The target was an ABM domain-containing protein from Burkholderiales.

Target sequence: MIRVIYRWRVDPERAEEFAAAWREVTRHIQQACPDARGSVLLKSQLDAHVYLAVARWDSIDAWRDSREAEDLVPAPLVERMRAAAGGPASYEIFDELPDWAPH

Starting nanobody, numbered sequentially like the target: QVQLVESGGGLVQAGGSLRLSCAASGFTFRKHEMYWYRQAPGKEREWVAAIGMAGRRKEYADSVKGRFTISRDNAKNTVYLQMNSLKPEDTAVYYCYVQESGEYWGQGTQVTVSA

Computed backbone of the complex, before any changes:
């Protein structure tokens, strides 16, 4: 299991447009990729421009393959999200470490 | 070892055209999305365009859509930005960008559009 953490700086006046487009993009990915295990969008409490998405994937190869496919999400949706966000996310990929949280 | 070298900038009159190139080395170019950004004097760096690994998926900022075209040649490890119908507002240093193991920027190429 890996986590991919995406980060955007979004003009607050375009934040609702960004979030709506993000949800549509994410829905298409989840429908097309069984190895995508969910994603959440977070708004920073300290900086109104900062948004994070935390995605869970079965593996880095599954995530990489989804990026190479280029047809998983209608191109106009990705463009709308990136235009509203003022560009693509930066991202970092993490291995999911064992947790000790109760079930 | 990631290197990005932009070229093709210059002075052009409004309504004119320029083609920027970015030569890439030190990573597997065909396995990465490529991006153009720009920075006007006194402003923050802003995204201009993105291109997917195969060169089929392309995205543009609202301010340049319909005027700019991003393309790539994976055999030459090069990404291009064709800029048409240039406006004074397009005056900026243009940067090539990739996220590989970190964030990597070229040194930039100046584009100046006179009225």
């Amino acid at each position: 299991m890996i986590r991919v953490i995406y980060r955007w700086r979004v003009d607050p006046e375009r934040a609702e447009e960004f979030a709506a487009a993000w949800r549509e993009v994410t829905r298409h990915i989840q429908q097309a990729c069984p190895d995508a295990r969910g994603s959440v969008l977070l708004k920073s409490q300290l900086d109104a421009h900062v948004y994070l998405a935390v995605a869970r994937w079965d593996s880095i190869d599954a995530w990489r393959d989804s990026r190479e496919a280029e047809d998983l999400v209608p191109a106009p949706l990705v463009e709308r999200m990136r235009a509203a966000a003022g560009g693509p996310a930066s991202y970092e990929i993490f291995d999911e470490l064992p947790d000790w949280a109760p079930h | 070892q990631v290197q990005l070298v932009e070229s093709g900038g210059g002075l052009v009159q409004a309504g004119g055209s320029l083609r920027l190139s970015c030569a890439a080395s030190g990573f597997t170019f065909r396995k990465h999305e490529m991006y153009w950004y720009r920075q006007a004097p006194g402003k923050e760096r802003e995204w201009v365009a993105a291109i997917g690994m195969a060169g089929r998926r392309k995205e543009y900022a609202d301010s340049v859509k319909g005027r700019f075209t991003i393309s790539r040649d994976n055999a030459k490890n090069t990404v291009y930005l064709q800029m048409n119908s240039l406006k004074p507002e397009d005056t900026a240093v243009y940067y090539c960008y990739v996220q590989e193991s970190g964030e990597y920027w070229g040194q930039g190429t100046q584009v100046t559009v006179s009225a």

All structures were computed, and every gain, loss or tie in binding was a prediction rather than a measurement.

## Round 1: positions 56 and 57

Together, p.Arg56Gln and p.Arg57Ser were predicted to impair binding severely. Both CDR2 arginines had made backbone hydrogen bonds to target Glu70, and Arg57 also lay against it. The variant had no reliable placement on the target, leaving the cause unclear. The starting design stayed.

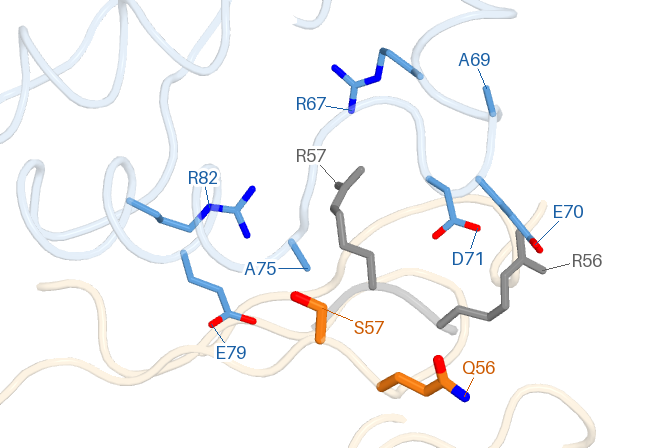
Replacements p.Arg56Gln and p.Arg57Ser near target Glu70, with old side chains gray, new ones orange and target residues blue. Throughout, dashed lines are the polar contacts of just the one model drawn; only those that persist from model to model count as bonds in the text.

## Round 2: positions 52 and 55

The CDR2 replacements p.Gly52Lys and p.Gly55Ser were predicted to impair binding and were dropped. Both glycines had grazed target Glu70. Ser55 found no lasting contact, while Lys52 brought positive charge near target Arg82, a plausible source of repulsion. Binder Tyr60 also lost its backbone hydrogen bond to target Glu79.

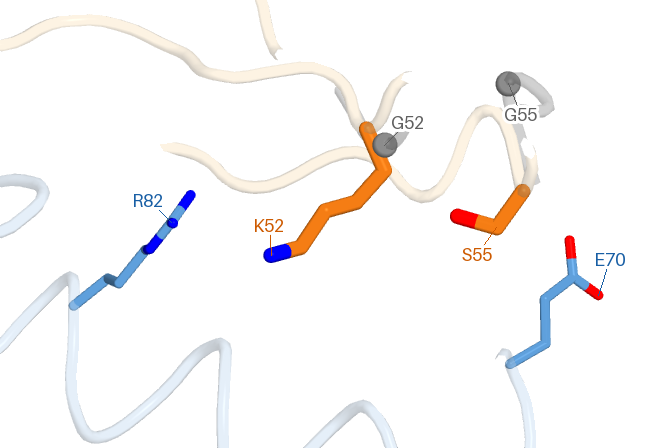
Replacements p.Gly52Lys and p.Gly55Ser with target Glu70 and Arg82.

## Round 3: positions 31 and 33

With p.Lys31His and p.Glu33Gly in CDR1, predicted binding was greatly impaired. Lys31 had formed a salt bridge with target Glu68, and Glu33 with target Arg82. Removing these charges may explain why no convincing complex emerged. Neither replacement was kept.

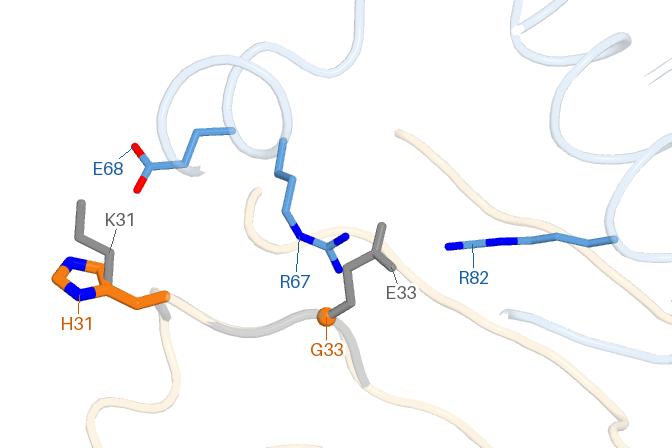
Replacements p.Lys31His and p.Glu33Gly, overlaid on the earlier pose, with target Glu68 and Arg82.

## Round 4: positions 56 and 59

Combining p.Arg56Pro and p.Glu59Asp in CDR2 was predicted to impair binding sharply. Proline, which has no backbone amide hydrogen, lost the bond Arg56 had made to target Glu70. The shorter Asp59 kept the salt bridge to target Arg82, but no longer rested on target Val78 and Glu79, and sat near the latter's like charge. The starting design remained.

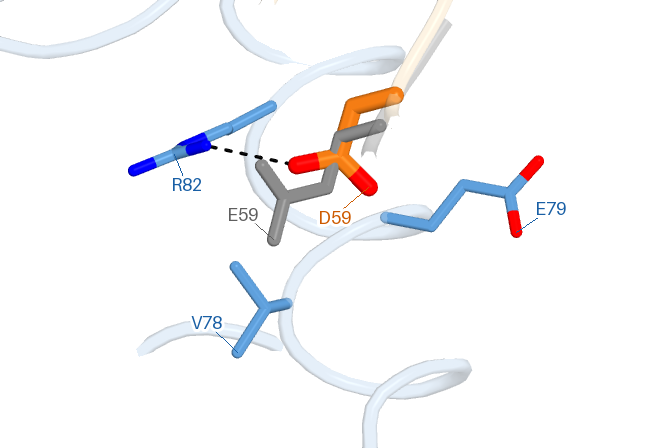
Replacement p.Glu59Asp beside target Val78, Glu79 and Arg82.

## Round 5: positions 33 and 52

For p.Glu33Gln with p.Gly52Ala, the prediction was heavily impaired binding. Glutamine preserved the size of Glu33 but not the charge that paired with target Arg82, while alanine added a methyl where Gly52 had brushed target Glu70. No dependable binding geometry was found, perhaps because the salt bridge was gone. Both were discarded.

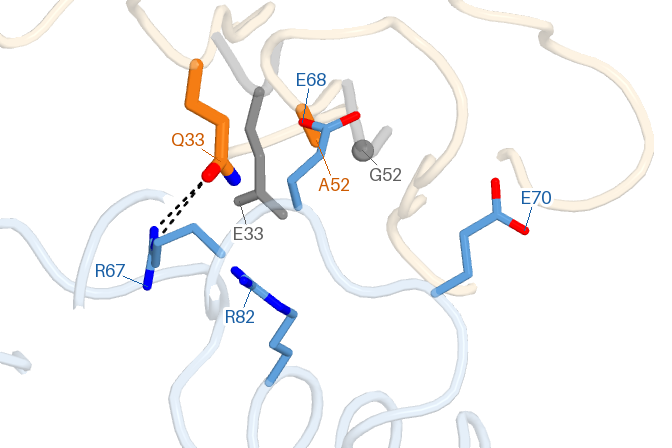
Replacements p.Glu33Gln and p.Gly52Ala near target Glu70 and Arg82.

## Round 6: positions 33 and 35

The CDR1 pair p.Glu33Arg and p.Tyr35Arg was predicted to impair binding severely. It reversed the charge facing target Arg82 and removed the ring resting on target Pro88. Repulsion could have contributed, but the placement was too uncertain to tell. The pair was set aside.

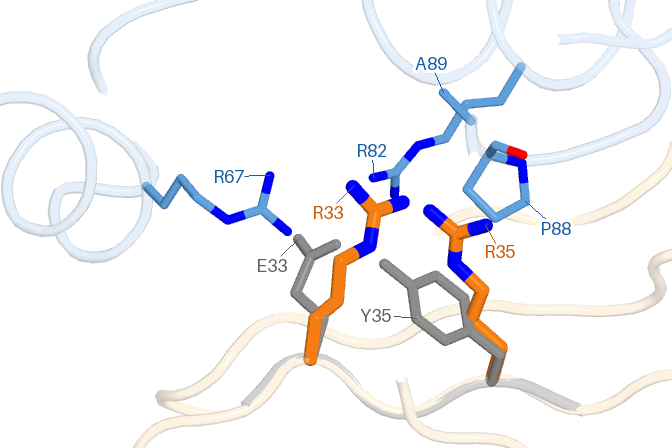
Replacements p.Glu33Arg and p.Tyr35Arg, overlaid on the earlier pose, with target Arg82 and Pro88.

## Round 7: positions 52 and 99

Introducing p.Gly52Thr and p.Gln99Phe was predicted to improve binding. Where glycine had only skimmed target Glu70, the Thr52 hydroxyl could bond to target Glu68. In CDR3, Phe99 gave up glutamine's hydrogen bond to the target Tyr91 backbone and laid its ring against target Ser90 and Tyr91.

The nanobody also shifted. Its Met53 reached target Trp63, its Glu33 left target Arg82 and touched Tyr91, and its Lys31 approached the like charge of target Arg64. The gain could not be assigned to either replacement alone, and both entered the best design so far.

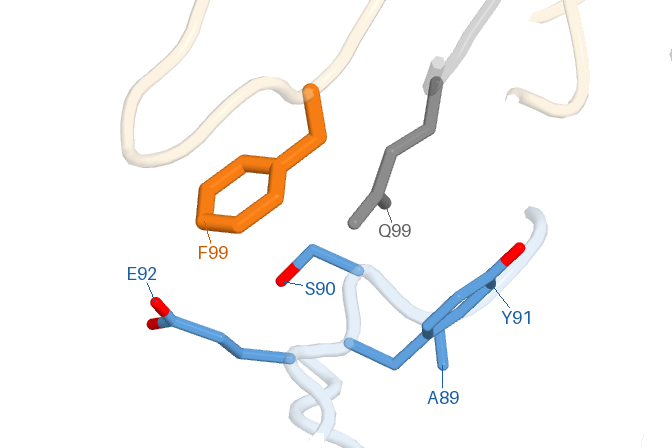
Replacement p.Gln99Phe beside target Ser90 and Tyr91.

## Round 8: positions 56 and 59

Predicted binding improved with p.Arg56Lys and p.Glu59Phe. Lys56 preserved arginine's packing and backbone hydrogen bond with target Glu68. Phe59 traded the salt bridge to target Arg82 for contact with the helix residues Ala75, Val78 and Glu79, whose nonpolar carbons probably suited a ring. Binder Arg57 gained a hydrogen bond to the target Val73 backbone, and binder Tyr60 bonded through its backbone to target Glu79. Both replacements were carried forward.

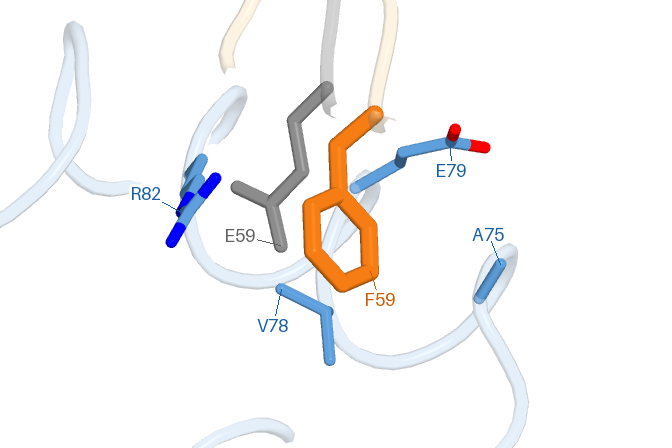
Replacement p.Glu59Phe against target Ala75, Val78, Glu79 and Arg82.

## Round 9: positions 31 and 50

Adding p.Lys31Tyr and p.Ala50Trp to the best design so far was predicted to impair binding markedly. Tyr31 exchanged charge repulsion for packing against target Arg64. Trp50 pressed on target Val78 and Arg82, where alanine had scarcely reached Arg82. However, framework Trp47 lost contact with target Gly87 and Pro88, suggesting that the added bulk displaced it. Neither was retained.

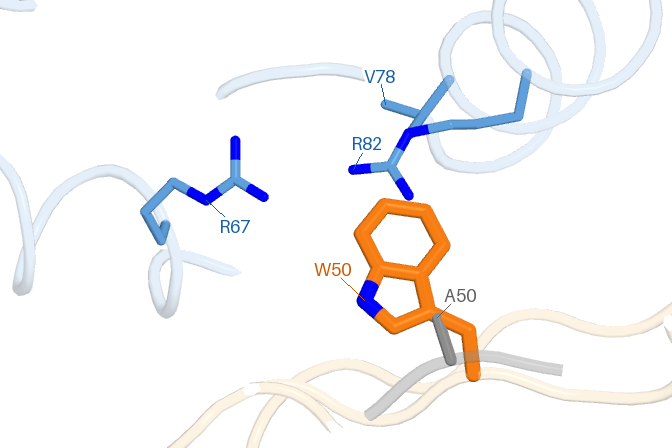
Replacement p.Ala50Trp near target Val78 and Arg82.

## Round 10: positions 55 and 57

A large impairment of binding was predicted for p.Gly55Asn with p.Arg57Asn. Asn55 lost glycine's light touch on target Glu68. Arg57 had stretched along target Glu68, Ala69 and Glu70 and bonded to the Val73 backbone, whereas Asn57 only bonded to the Glu70 backbone. The nanobody moved, separating its Thr52 from target Glu68 and its Met53 from target Trp63. Lost reach at 57 may have contributed, and the variant was dropped.

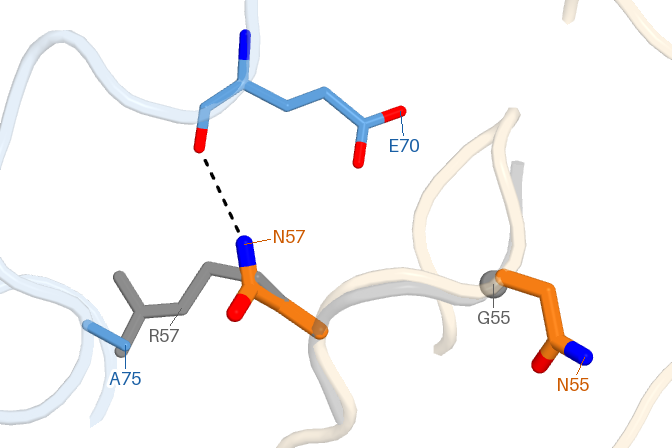
Replacements p.Gly55Asn and p.Arg57Asn near target Glu70 and Ala75, with the old binder overlaid on the new pose.

## Round 11: positions 54 and 58

The replacements p.Ala54Asn and p.Lys58Asn were predicted to impair binding substantially. Ala54 had nestled against target Glu68 with a backbone hydrogen bond, and Lys58 had grazed target Glu79. Neither asparagine held a contact. The nanobody shifted, its Glu33 switching from target Arg67 back to Arg82. Perhaps the tight CDR2 turn could not accommodate Asn54. The best design so far stood.

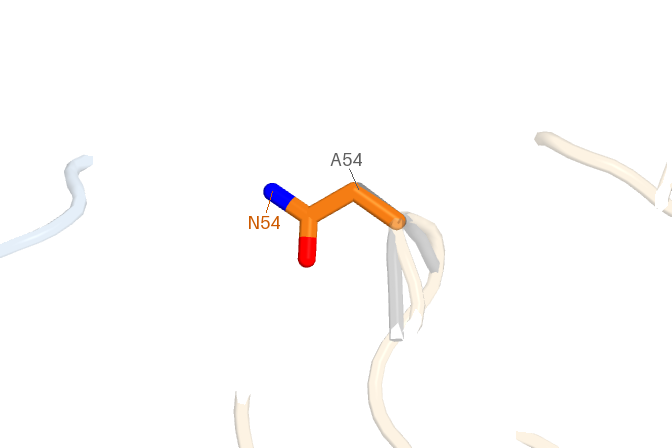
Replacement p.Ala54Asn, with the old binder overlaid on the new pose and no target residue close enough to draw.

## Round 12: positions 33 and 99

Pairing p.Glu33Tyr with p.Phe99Ser was predicted to impair binding greatly. This removed both the acid bridging to target Arg67 and the ring covering target Ser90 and Tyr91. No trustworthy complex was obtained, so either loss could have been responsible. The pair was rejected.

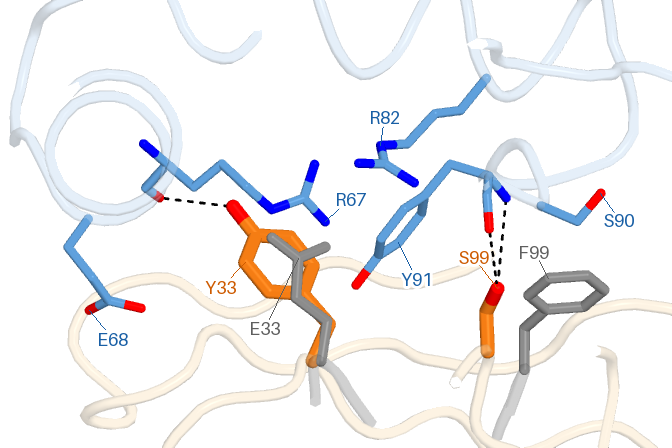
Replacements p.Glu33Tyr and p.Phe99Ser with target Arg67, Ser90 and Tyr91.

## Round 13: positions 31 and 100

The charge reversals p.Lys31Asp and p.Glu100Lys were predicted to improve binding. Asp31 turned repulsion from target Arg64 into a salt bridge, a likely contributor, though it was not tested alone. Position 100 in CDR3 made no persistent contact before or after, but neighbouring Ser101 gained a hydrogen bond to target Glu92, and binder Glu33 again touched target Tyr91. This became the best design so far.

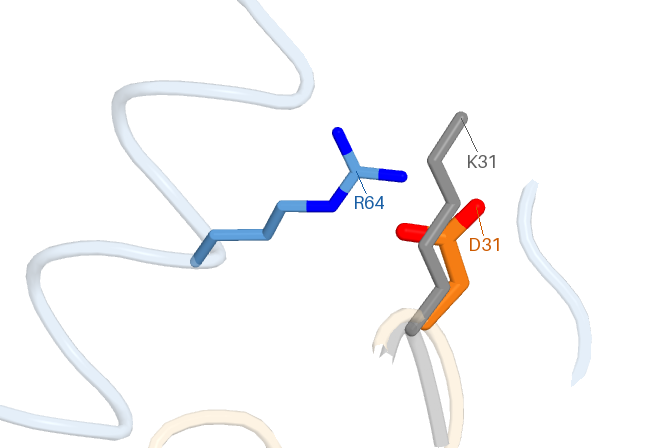
Replacement p.Lys31Asp facing target Arg64.

## Round 14: positions 35 and 101

With p.Tyr35Phe and p.Ser101Ile, binding was predicted to be strongly impaired. Phe35 still rested on target Pro88, as tyrosine had. Ile101, lacking serine's hydroxyl, lost the hydrogen bond to target Glu92, and framework Lys65 no longer lay against target Glu79. Either missing hydroxyl might have mattered, and neither replacement was kept.

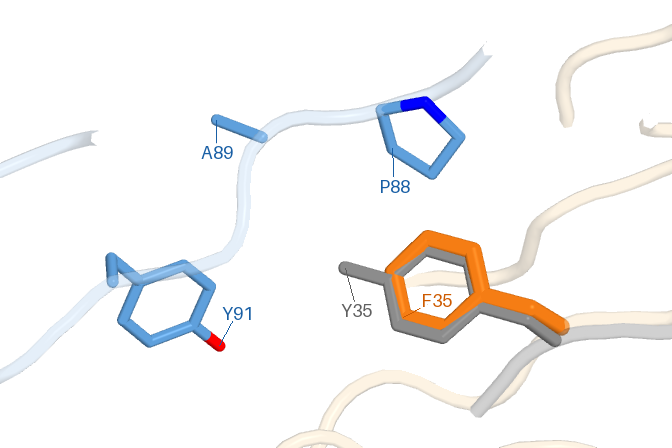
Replacement p.Tyr35Phe beside target Pro88, Ala89 and Tyr91.

## Round 15: positions 56 and 99

Together, p.Lys56Tyr and p.Phe99Trp were predicted to leave binding essentially unchanged. Tyr56 retained lysine's packing and backbone hydrogen bond with target Glu68, consistent with a contact that needed no particular side chain. Trp99 stayed on target Ser90 but exchanged packing on Tyr91 for a hydrogen bond to its backbone, apparently an even trade. The best design so far was retained.

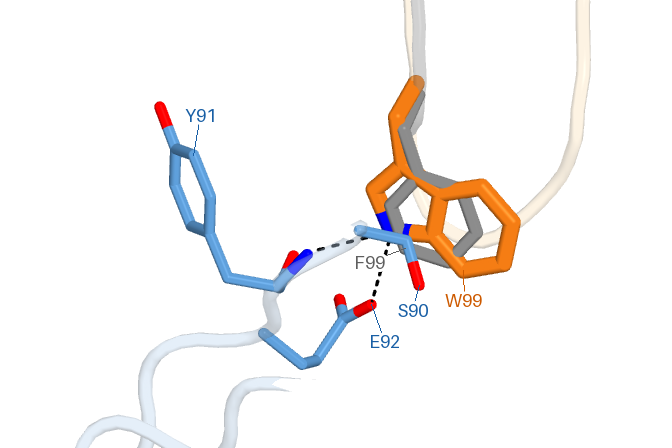
Replacement p.Phe99Trp beside target Ser90, Tyr91 and Glu92.

## Round 16: positions 57 and 101

The prediction for p.Arg57Val with p.Ser101Arg was severely impaired binding. Val57 still touched target Glu68 and Glu70 but could not supply arginine's hydrogen bond to the Val73 backbone. Arg101, despite its complementary charge, only brushed target Glu92, to which serine had bonded. The salt bridge from binder Asp31 to target Arg64 also disappeared. Both replacements were dropped.

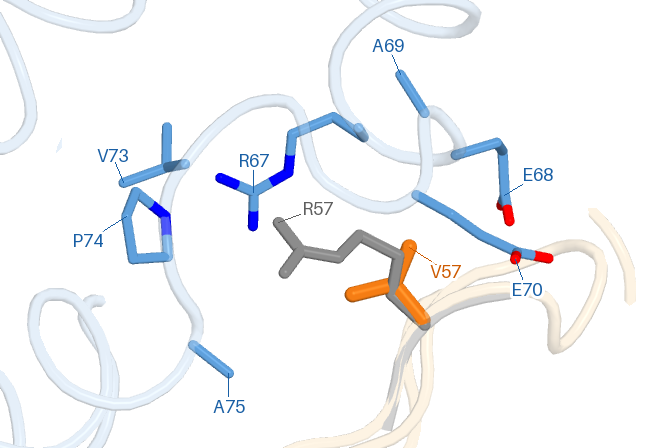
Replacement p.Arg57Val near target Glu68, Glu70 and Val73.

## The final design and what the target favored

The best design overall came from round 13 and carried p.Lys31Asp, p.Gly52Thr, p.Arg56Lys, p.Glu59Phe, p.Gln99Phe and p.Glu100Lys. It was predicted to bind far better than the start, through a confidently modelled interface.

Final sequence: QVQLVESGGGLVQAGGSLRLSCAASGFTFRDHEMYWYRQAPGKEREWVAAITMAGKRKFYADSVKGRFTISRDNAKNTVYLQMNSLKPEDTAVYYCYVFKSGEYWGQGTQVTVSA

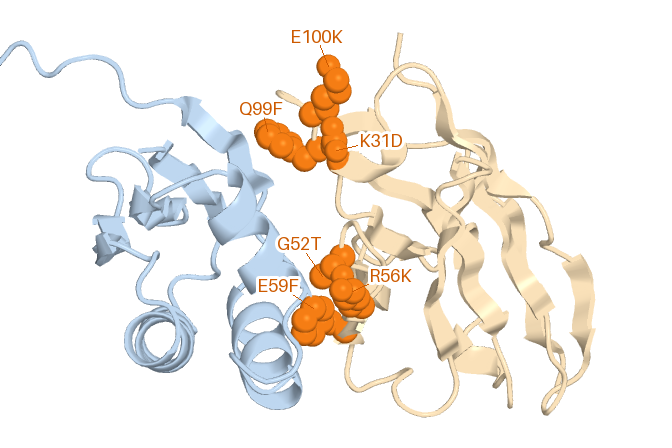
The whole final complex, with the target pale blue, the binder pale orange and side chains that differ from the start as orange spheres.

The predictions favored acids at binder positions 31 and 33, facing target Arg64 and Arg67. In CDR2, they favored the Thr52 hydroxyl and the backbone of residues 53, 54 and 56 bonding to target Glu68, with Met53 against target Trp63 and the long Arg57 reaching the target Val73 backbone. Position 56 accepted arginine, lysine or tyrosine.

Aromatic rings suited the remaining surface: Phe59 on the target helix from Ala75 to Arg82, Tyr35 and Trp47 at target Pro88, and phenylalanine or tryptophan at 99 beside target Ser90 and Tyr91. At the edges, binder Tyr60 and Lys65 held target Glu79, and the small, polar Ser101 met target Glu92.

Because replacements came in pairs, the warnings remained inferences. The predictions argued against removing the acid at 33, shortening Arg57, enlarging Ala50, Ala54, Gly55 or Ser101, and placing lysine at 52 or proline at 56.